User: The target is an amidophosphoribosyltransferase from Rhodobacterales, possibly just one domain: MSATNPTTAQAATQTYQAPLRPMSLIGIFKGGDADRILMRNRGGDIVALVEGEPNDGLTLTEAGEGWAMVMEGATIHRLVIG

The starting antibody Fv is: VH: QVQLQQPGTDLVKPGASVKLSCKASGYIFTFRIMHWVKQRPGQGLEWIGNIDPMDDKINQNEKFKNKATLTVDKSSSTAYMHLSSLTSEDSAVYYCAIYIAGIPYWGQGTTLTVSS VL: DIVMTQSQKFMSTSVGDRVSVTCKASQNVGKKVAWYQQKPGQSPKALIYSASNRLSGVPDRFTGSGSGTDFTLTISDVQSEDLTEYFCEQTYNDRLTFGGGTKLEIK

The two are predicted to dock like this:
């Protein structure tokens, strides 16, 4: 949650904005049959990818324990958690 | 052409330290984790650990946690493994390796001899 | 860690035979297994990746199969240069583990 609650706005400090990084990796779920990830897309929305299954113009092609390779059109993205 | 270039040999005395190098070319260095593997004469392959050049994250076999230190120099696309407190048990061939879409690429290995 | 077991340390065979080298993973690794050949004094040479895909330049007499926990490297029409050592490896996670090796010897 990146926005302050209106009822606390008078005392609030600056809101942390780290979650607004498009094309960022949120989580990796290693499975025996297929890997999955959660990531933010180019628009900042959270999408789930299953290895080899296109979704939202993105395809998870490889995943490790803290990194993922995601194809977007002709572009290959290497994403690390953080 | 993916290449991992390692020096062929190194000779060191017991108790010393050595820094082994692996110079990478033919791919985007920060896109692939660099692994290190040990093979003693006549024995199998042991995974030592790896380093992700993108964020310097290290995973290591517990057996080697106090023996090997892994670093990278992104500007020269070179990975390093520092081995400390050398004994005859450290005499082995040391390989670096990467994987691209499941395809393994290995260096030719550095033969380390710790003379007693 | 994922244990890769090659239960046969030595196998006897003859030129022209068909031989199968087996490898068992301690958990489901999908198809994330590679096979290597290693001749004395040489570095490992990759033969198979992703359980069944032959690397370029590897003769078609080498065939990989399996998924999950049980994997096989089959050599049809064994040649004299094939009488050497073979290792499996899981590449499922970044903590690589290798089988102990299987040495093919002349019968």
């Amino acid at each position: 949650m990146s926005a302050t609650n209106p009822t606390t706005a008078q005392a609030a400090t600056q809101t942390y904005q780290a979650p607004l990084r498009p094309m960022s990796l949120i989580g990796i779920f290693k499975g025996g049959d297929a890997d999955r990830i959660l990531m933010r897309n180019r628009g900042g929305d959270i999408v789930a990818l299953v290895e080899g299954e296109p979704n939202d113009g993105l395809t998870l092609t490889e995943a490790g324990e803290g990194w993922a390779m995601v194809m977007e059109g002709a572009t290959i993205h290497r994403l690390v958690i953080g | 052409q993916v290449q991992l270039q390692q020096p062929g040999t190194d000779l060191v005395k017991p108790g010393a330290s050595v820094k082994l190098s692996c110079k990478a070319s033919g791919y985007i260095f920060t896109f692939r984790i660099m692994h290190w593997v040990k093979q003693r004469p006549g024995q199998g392959l042991e995974w030592i650990g790896n380093i992700d050049p993108m964020d310097d994250k290290i995973n290591q076999n517990e057996k080697f946690k106090n023996k090997a230190t892994l670093t990278v120099d992104k500007s020269s696309s070179t990975a390093y493994m520092h081995l400390s407190s050398l004994t005859s048990e450290d005499s082995a061939v040391y390989y670096c390796a990467i994987y691209i879409a499941g395809i393994p690429y290995w260096g030719q290995g550095t033969t380390l001899t710790v003379s007693s | 860690d994922i244990v890769m077991t090659q239960s046969q340390k030595f196998m006897s065979t003859s030129v022209g035979d068909r031989v199968s080298v087996t490898c068992k993973a301690s958990q489901n690794v999908g198809k994330k297994v590679a096979w290597y050949q290693q001749k004395p004094g040489q570095s490992p040479k990759a033969l198979i990746y992703s359980a069944s895909n032959r690397l370029s330049g590897v003769p078609d007499r080498f065939t990989g199969s399996g998924s999950g926990t049980d994997f096989t490297l089959t050599i049809s029409d064994v040649q004299s240069e094939d009488l050497t050592e073979y290792f499996c490896e899981q590449t499922y996670n970044d903590r690589l583990t290798f089988g102990g090796g299987t040495k093919l010897e002349i019968k």

Where do they meet?

Advisor: All structures and binding effects here are computed by a model, not measured. H: and L: mark the heavy and light chains, each numbered sequentially; unprefixed residues belong to the target.

The heavy chain covers strands carrying Glu62, Trp67, Met69, Arg78 and Val80. The light chain reaches Trp67 and loops bearing Lys30 to Gly32, Asp35, Glu51 and Glu65. This design is our first baseline.

User: The first round swaps H:phenylalanine 31 to tyrosine in CDR-H1 and H:alanine 101 to methionine in CDR-H3. What happens?

Advisor: H:Phe31 packs against Met69 and Arg78, and its backbone hydrogen-bonds to Arg78; H:Ala101's backbone bonds to Glu62. Predicted affinity is higher, making this the baseline. Those contacts survive, while the tyrosine hydroxyl reaches Ile76's backbone and the longer methionine rests against Glu62. Either addition could explain the gain.

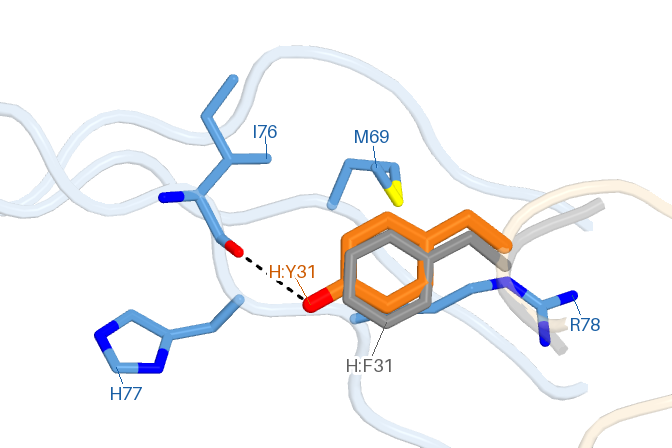
H:phenylalanine 31 to tyrosine near Met69, Ile76 and Arg78, with the old side chain gray, the new orange and target residues blue. These views use one predicted model apiece and draw its polar contacts as dashes; a bond that most other predictions lack is treated as absent in the text.

User: What about H:tyrosine 31 to isoleucine with H:aspartate 52 to glycine?

Advisor: H:Tyr31 touches Met69, Ile76 and Arg78, while H:Asp52, in CDR-H2, forms a salt bridge with Arg78. The pair is predicted to weaken binding greatly, so the baseline stands. No reliable pose emerges. Removing both a ring and a countercharge plausibly leaves Arg78 poorly held.

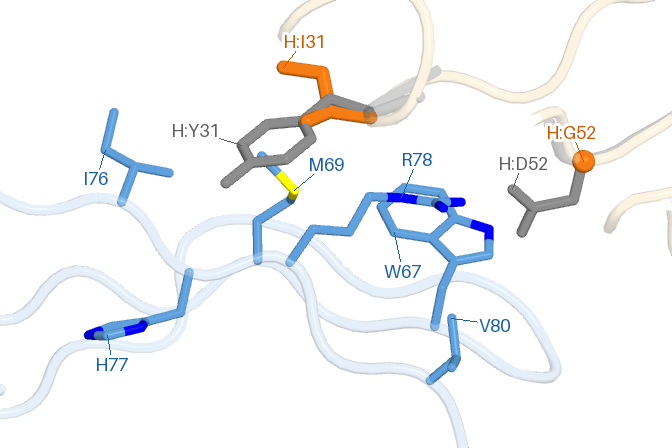
H:tyrosine 31 to isoleucine and H:aspartate 52 to glycine, overlaid on the baseline pose near Met69, Ile76 and Arg78.

User: And L:lysine 31 to leucine with L:aspartate 94 to serine?

Advisor: L:Lys31, in CDR-L1, has no lasting target contact; L:Asp94, in CDR-L3, hydrogen-bonds to Trp67 and Glu65's backbone. This is expected to be a much weaker binder and is dropped. The model cannot place it confidently. Serine may be too short for those bonds, though the leucine could also matter.

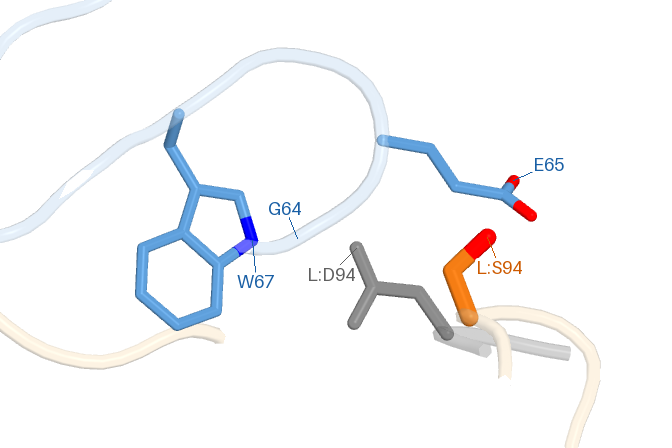
L:aspartate 94 to serine, overlaid on the baseline pose beside Glu65 and Trp67.

User: How does H:tyrosine 31 to arginine fare with L:tyrosine 92 to methionine?

Advisor: H:Tyr31 lies against Met69 and Arg78; L:Tyr92 packs against Lys30 and bonds to it through its backbone. Predicted affinity is far lower, and neither swap stays. The pose is uncertain, but a positive charge beside Arg78 is a plausible cause.

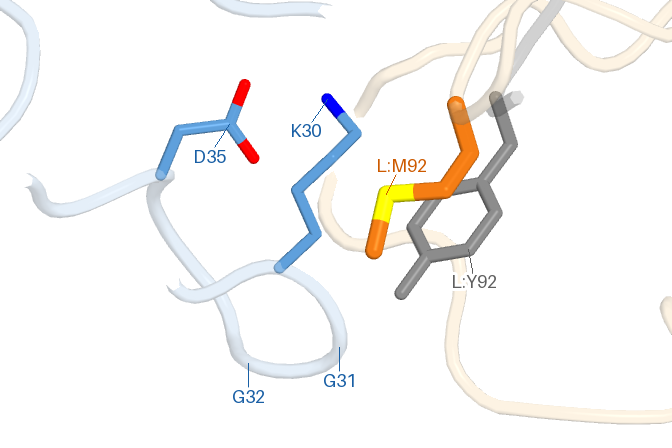
L:tyrosine 92 to methionine near Lys30, Gly31, Gly32 and Asp35.

User: Suppose we swap H:tyrosine 31 to phenylalanine and H:arginine 32 to tyrosine?

Advisor: H:Tyr31 supplies the Ile76 hydrogen bond, and H:Arg32 a salt bridge to Glu62. Together the swaps are predicted to weaken binding, so we keep the baseline. Both new rings pack against Met69, and H:Phe31 also against Ile76 and Arg78, but both polar links vanish, as does H:Thr30's backbone bond to Arg78. Packing apparently cannot replace them.

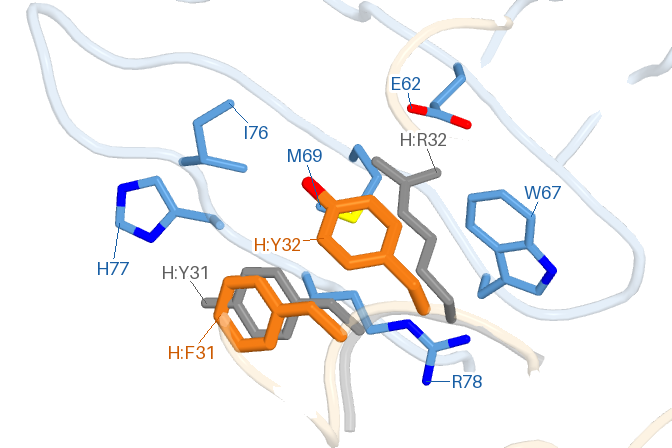
H:tyrosine 31 to phenylalanine and H:arginine 32 to tyrosine among Glu62, Met69, Ile76 and Arg78.

User: What of H:methionine 54 to valine plus H:isoleucine 100 to tyrosine?

Advisor: H:Met54 lies across Arg78 and Val80; H:Ile100 only grazes Glu62. A far weaker binder is expected, and it is set aside. With no trustworthy pose, the cause is open: valine may lack methionine's reach, or tyrosine may crowd CDR-H3.

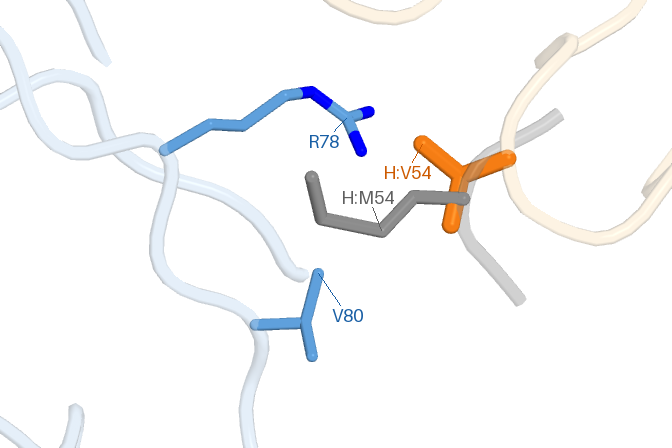
H:methionine 54 to valine beside Arg78 and Val80.

User: What follows from H:tyrosine 31 to leucine and H:glycine 102 to asparagine?

Advisor: H:Tyr31 offers ring packing and its Ile76 bond; H:Gly102 brushes Glu62. Predicted affinity is lower, leaving the baseline in place. Leucine still meets Met69 and Arg78, but the hydrogen bonds from positions H:30 and H:31 disappear, and H:Met54 leaves Val80. Asparagine merely skims Glu51 and Glu62, probably too little to compensate.

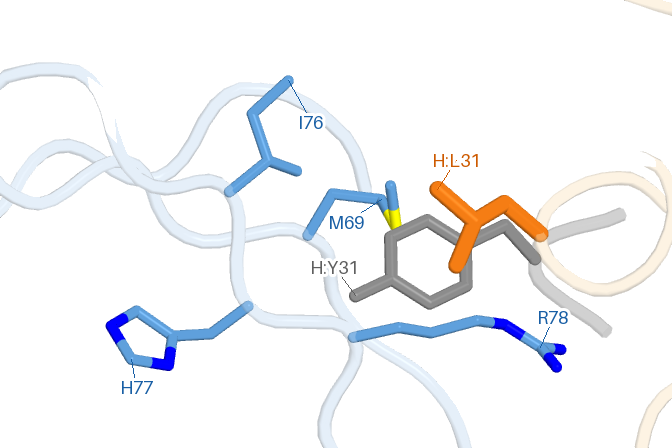
H:tyrosine 31 to leucine near Met69, Ile76 and Arg78.

User: How about H:aspartate 55 to isoleucine with H:tyrosine 99 to histidine?

Advisor: H:Asp55 hardly reaches Val80, and H:Tyr99 has no consistent contact. This round is predicted to strengthen binding and becomes the baseline. Isoleucine packs against Val80, while histidine just brushes Glu62. A hydrophobic partner probably suits valine better than a carboxylate does, though the two swaps are not separated.

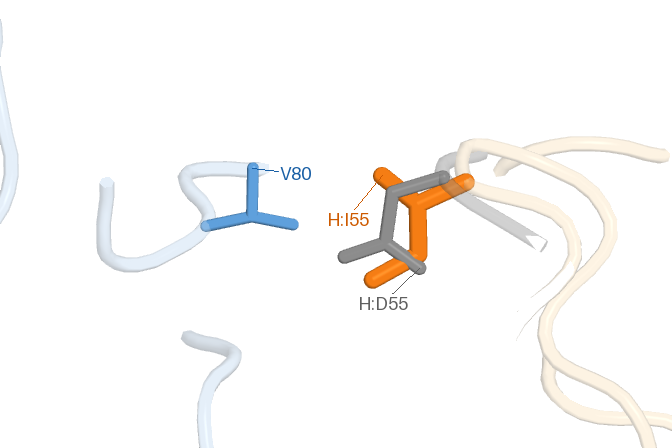
H:aspartate 55 to isoleucine beside Val80.

User: And H:aspartate 52 to phenylalanine with L:aspartate 94 to glutamate?

Advisor: H:Asp52 pairs with Arg78. L:Asp94 bonds to Trp67 and Glu65's backbone, despite sitting near Glu65's negative charge. Predicted affinity is much lower, so both aspartates remain. No dependable pose appears. Phenylalanine cannot form the salt bridge, and glutamate's extra length may misplace its carboxylate.

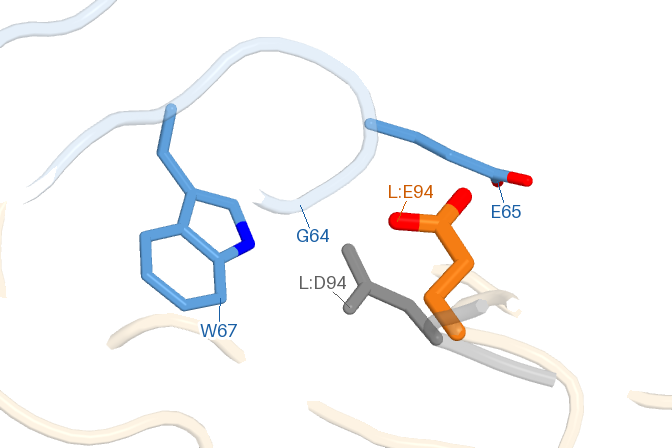
L:aspartate 94 to glutamate, overlaid on the baseline pose near Glu65 and Trp67.

User: What if we swap H:arginine 32 to histidine and L:lysine 32 to histidine?

Advisor: H:Arg32 pairs with Glu62 and rests on Met69; L:Lys32 bridges Asp35 and Glu51, close to the like-charged Lys30. The variant is expected to be a weaker binder and is not kept. H:His32 scarcely reaches Glu62. L:His32 bonds to Asp35 and Lys30's backbone, and L:Lys31 takes over Glu51. Shorter, mostly neutral histidines seem poor substitutes beside these acids.

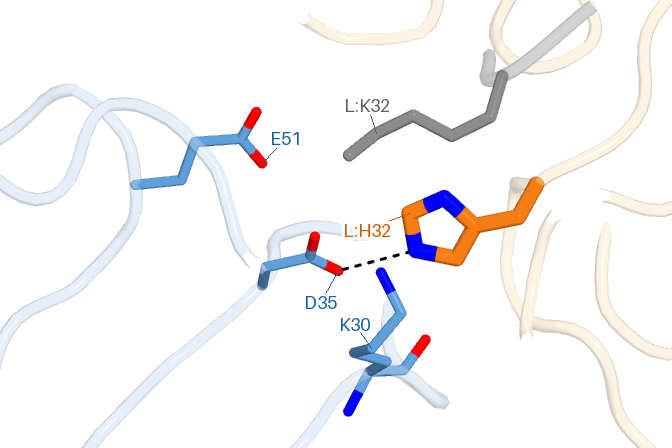
L:lysine 32 to histidine among Lys30, Asp35 and Glu51.

User: What comes of H:methionine 101 to phenylalanine with L:aspartate 94 to glycine?

Advisor: H:Met101 packs against Thr61 and Glu62, with a backbone bond to the latter; L:Asp94 links Glu65 and Trp67. These swaps are predicted to weaken binding sharply and are discarded. The pose is again unresolved. The rigid ring may fit badly, but all three L:Asp94 replacements share this result, suggesting that the aspartate matters, although each has a companion swap.

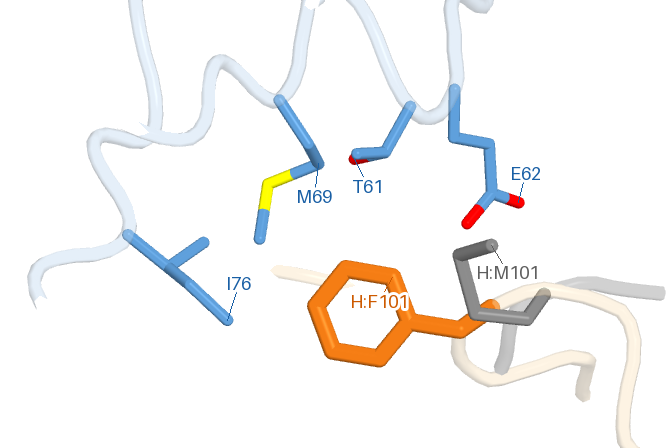
H:methionine 101 to phenylalanine near Thr61, Glu62, Met69 and Ile76.

User: And H:isoleucine 100 to lysine with L:tyrosine 92 to isoleucine?

Advisor: H:Ile100 grazes Glu62; L:Tyr92 covers Lys30 and Gly31. Predicted affinity is lower, so the baseline holds. Lysine gains no salt bridge with Glu62. L:Ile92 keeps the backbone bond to Lys30 but loses the packing, and L:Gly30's bond to Gly32 and H:Thr30's to Arg78 break. A short, branched side chain may cover this loop poorly.

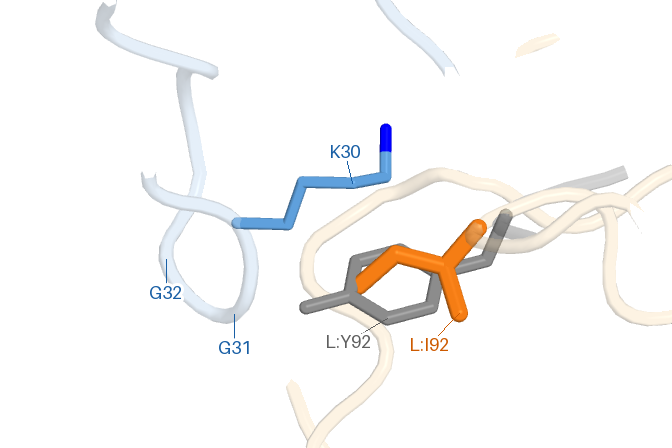
L:tyrosine 92 to isoleucine beside Lys30, Gly31 and Gly32.

User: How do L:lysine 32 to arginine and L:tyrosine 92 to methionine do together?

Advisor: L:Lys32 pairs with Asp35 and Glu51, and L:Tyr92 lies over Lys30 and Gly31. Predicted affinity is essentially unchanged, and the baseline stays. Arginine keeps Asp35, trading Glu51 for bonds to the Gly31 and Gly32 backbones. Flexible methionine preserves tyrosine's contacts. That tolerance suggests H:Arg31 is the bigger problem in the fourth round.

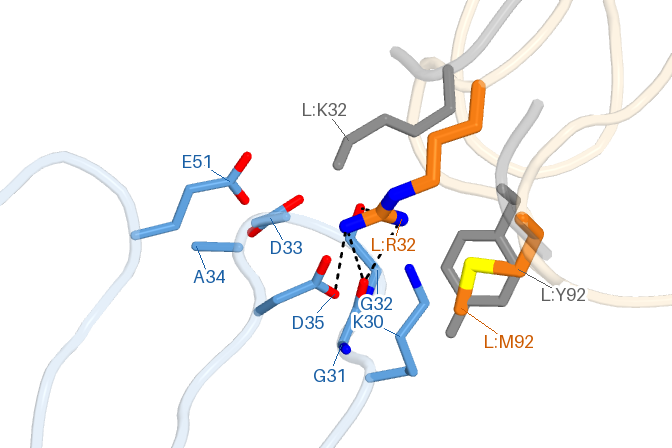
L:lysine 32 to arginine and L:tyrosine 92 to methionine near Lys30, Gly31, Gly32, Asp35 and Glu51.

User: What about H:tyrosine 31 to glutamate with H:isoleucine 55 to leucine?

Advisor: H:Tyr31 touches Met69, Ile76 and Arg78; H:Ile55 touches Val80. The model expects a weaker binder, so neither carries forward. Leucine retains Val80, and H:Lys57 gains a salt bridge to Glu65. Glutamate meets Arg78 without forming one and loses Met69 and Ile76, while H:Thr30's bond breaks. The missing tyrosine is the likelier cause.

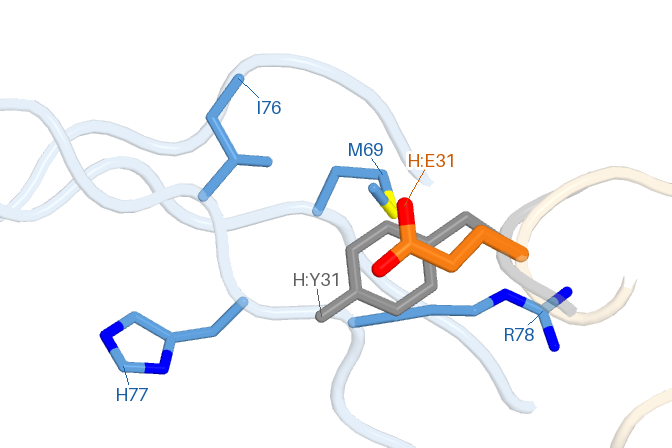
H:tyrosine 31 to glutamate near Met69, Ile76 and Arg78.

User: And H:asparagine 59 to glutamine with L:asparagine 93 to phenylalanine?

Advisor: H:Asn59 has no stable contact, and L:Asn93 now only skims Glu65. This is expected to be a stronger binder, and it becomes the baseline. Phenylalanine packs against Glu65, which glutamine lightly touches. L:Tyr92 gains hydrogen bonds to Asp35 and Gly32's backbone, L:Asp94 now bonds to Glu65 through its own backbone, and L:Gly30 releases Gly32. The ring may help seat CDR-L3, though glutamine could contribute.

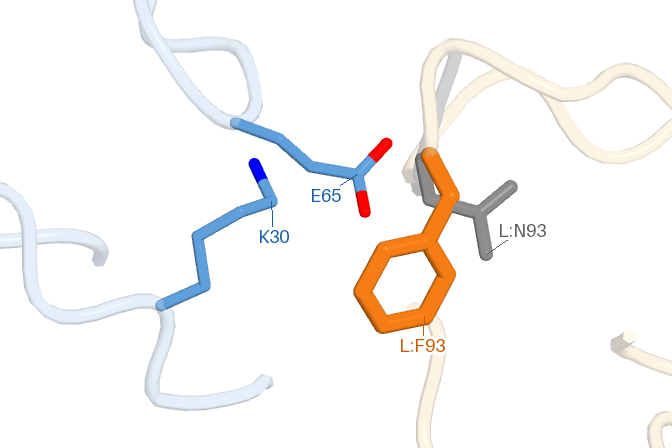
L:asparagine 93 to phenylalanine near Lys30 and Glu65.

User: What happens with H:tyrosine 31 to threonine and L:tyrosine 92 to proline?

Advisor: H:Tyr31 spans Met69, Ile76 and Arg78; L:Tyr92 engages Lys30 through Gly32, plus Asp35. Predicted affinity is far lower, and the baseline is retained. Threonine holds only Arg78, and proline only the backbone bond to Lys30. Both seem too small to replace the rings, and H:Thr30's bond goes too. New links from L:Lys32 to Asp35 and L:Asp94 to Glu65's backbone do not offset this.

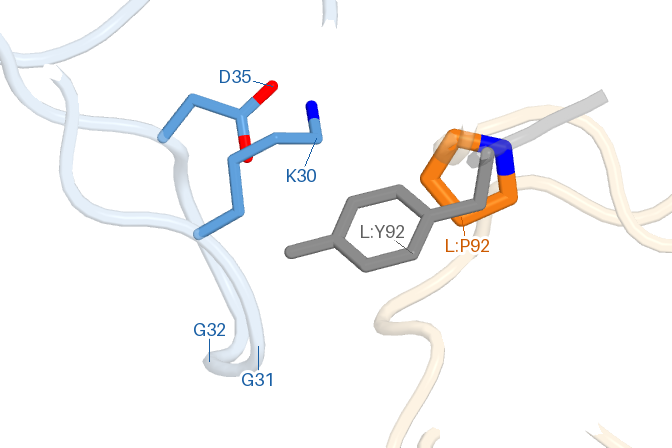
L:tyrosine 92 to proline near Lys30, Gly31, Gly32 and Asp35.

User: Which design comes out best?

Advisor: The current baseline, carrying H:Tyr31, H:Ile55, H:Gln59, H:His99, H:Met101 and L:Phe93. It is confidently posed, with predicted affinity far above the start.

Its sequence is: VH: QVQLQQPGTDLVKPGASVKLSCKASGYIFTYRIMHWVKQRPGQGLEWIGNIDPMIDKIQQNEKFKNKATLTVDKSSSTAYMHLSSLTSEDSAVYYCAIHIMGIPYWGQGTTLTVSS VL: DIVMTQSQKFMSTSVGDRVSVTCKASQNVGKKVAWYQQKPGQSPKALIYSASNRLSGVPDRFTGSGSGTDFTLTISDVQSEDLTEYFCEQTYFDRLTFGGGTKLEIK

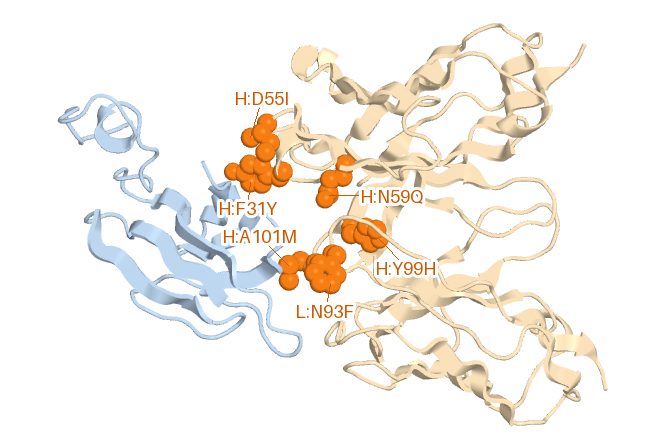
The final complex, with the target pale blue, the binder pale orange and side chains differing from the start as orange spheres.

User: So what does this target want?

Advisor: Every round pairs two swaps, so individual preferences are inferences. Around Arg78, the predictions favor H:Asp52 as a countercharge and H:Tyr31, whose ring packs while its hydroxyl reaches Ile76. Val80 suits hydrophobic H:Met54 and H:Ile55, and H:Ile33 covers Trp67. Glu62 suits positive H:Arg32 alongside H:Met101.

On the light chain, they favor lysine or arginine at L:32 facing the acids, tyrosine or perhaps methionine at L:92, a ring at L:93 against Glu65, and aspartate at L:94 for Trp67.

They argue against replacing H:Tyr31, H:Asp52 or L:Asp94, removing the positive charges at position 32 of both chains, or putting isoleucine or proline at L:92. The predicted gains all come from adding contacts at lightly engaged positions or extending existing ones while preserving the main polar anchors.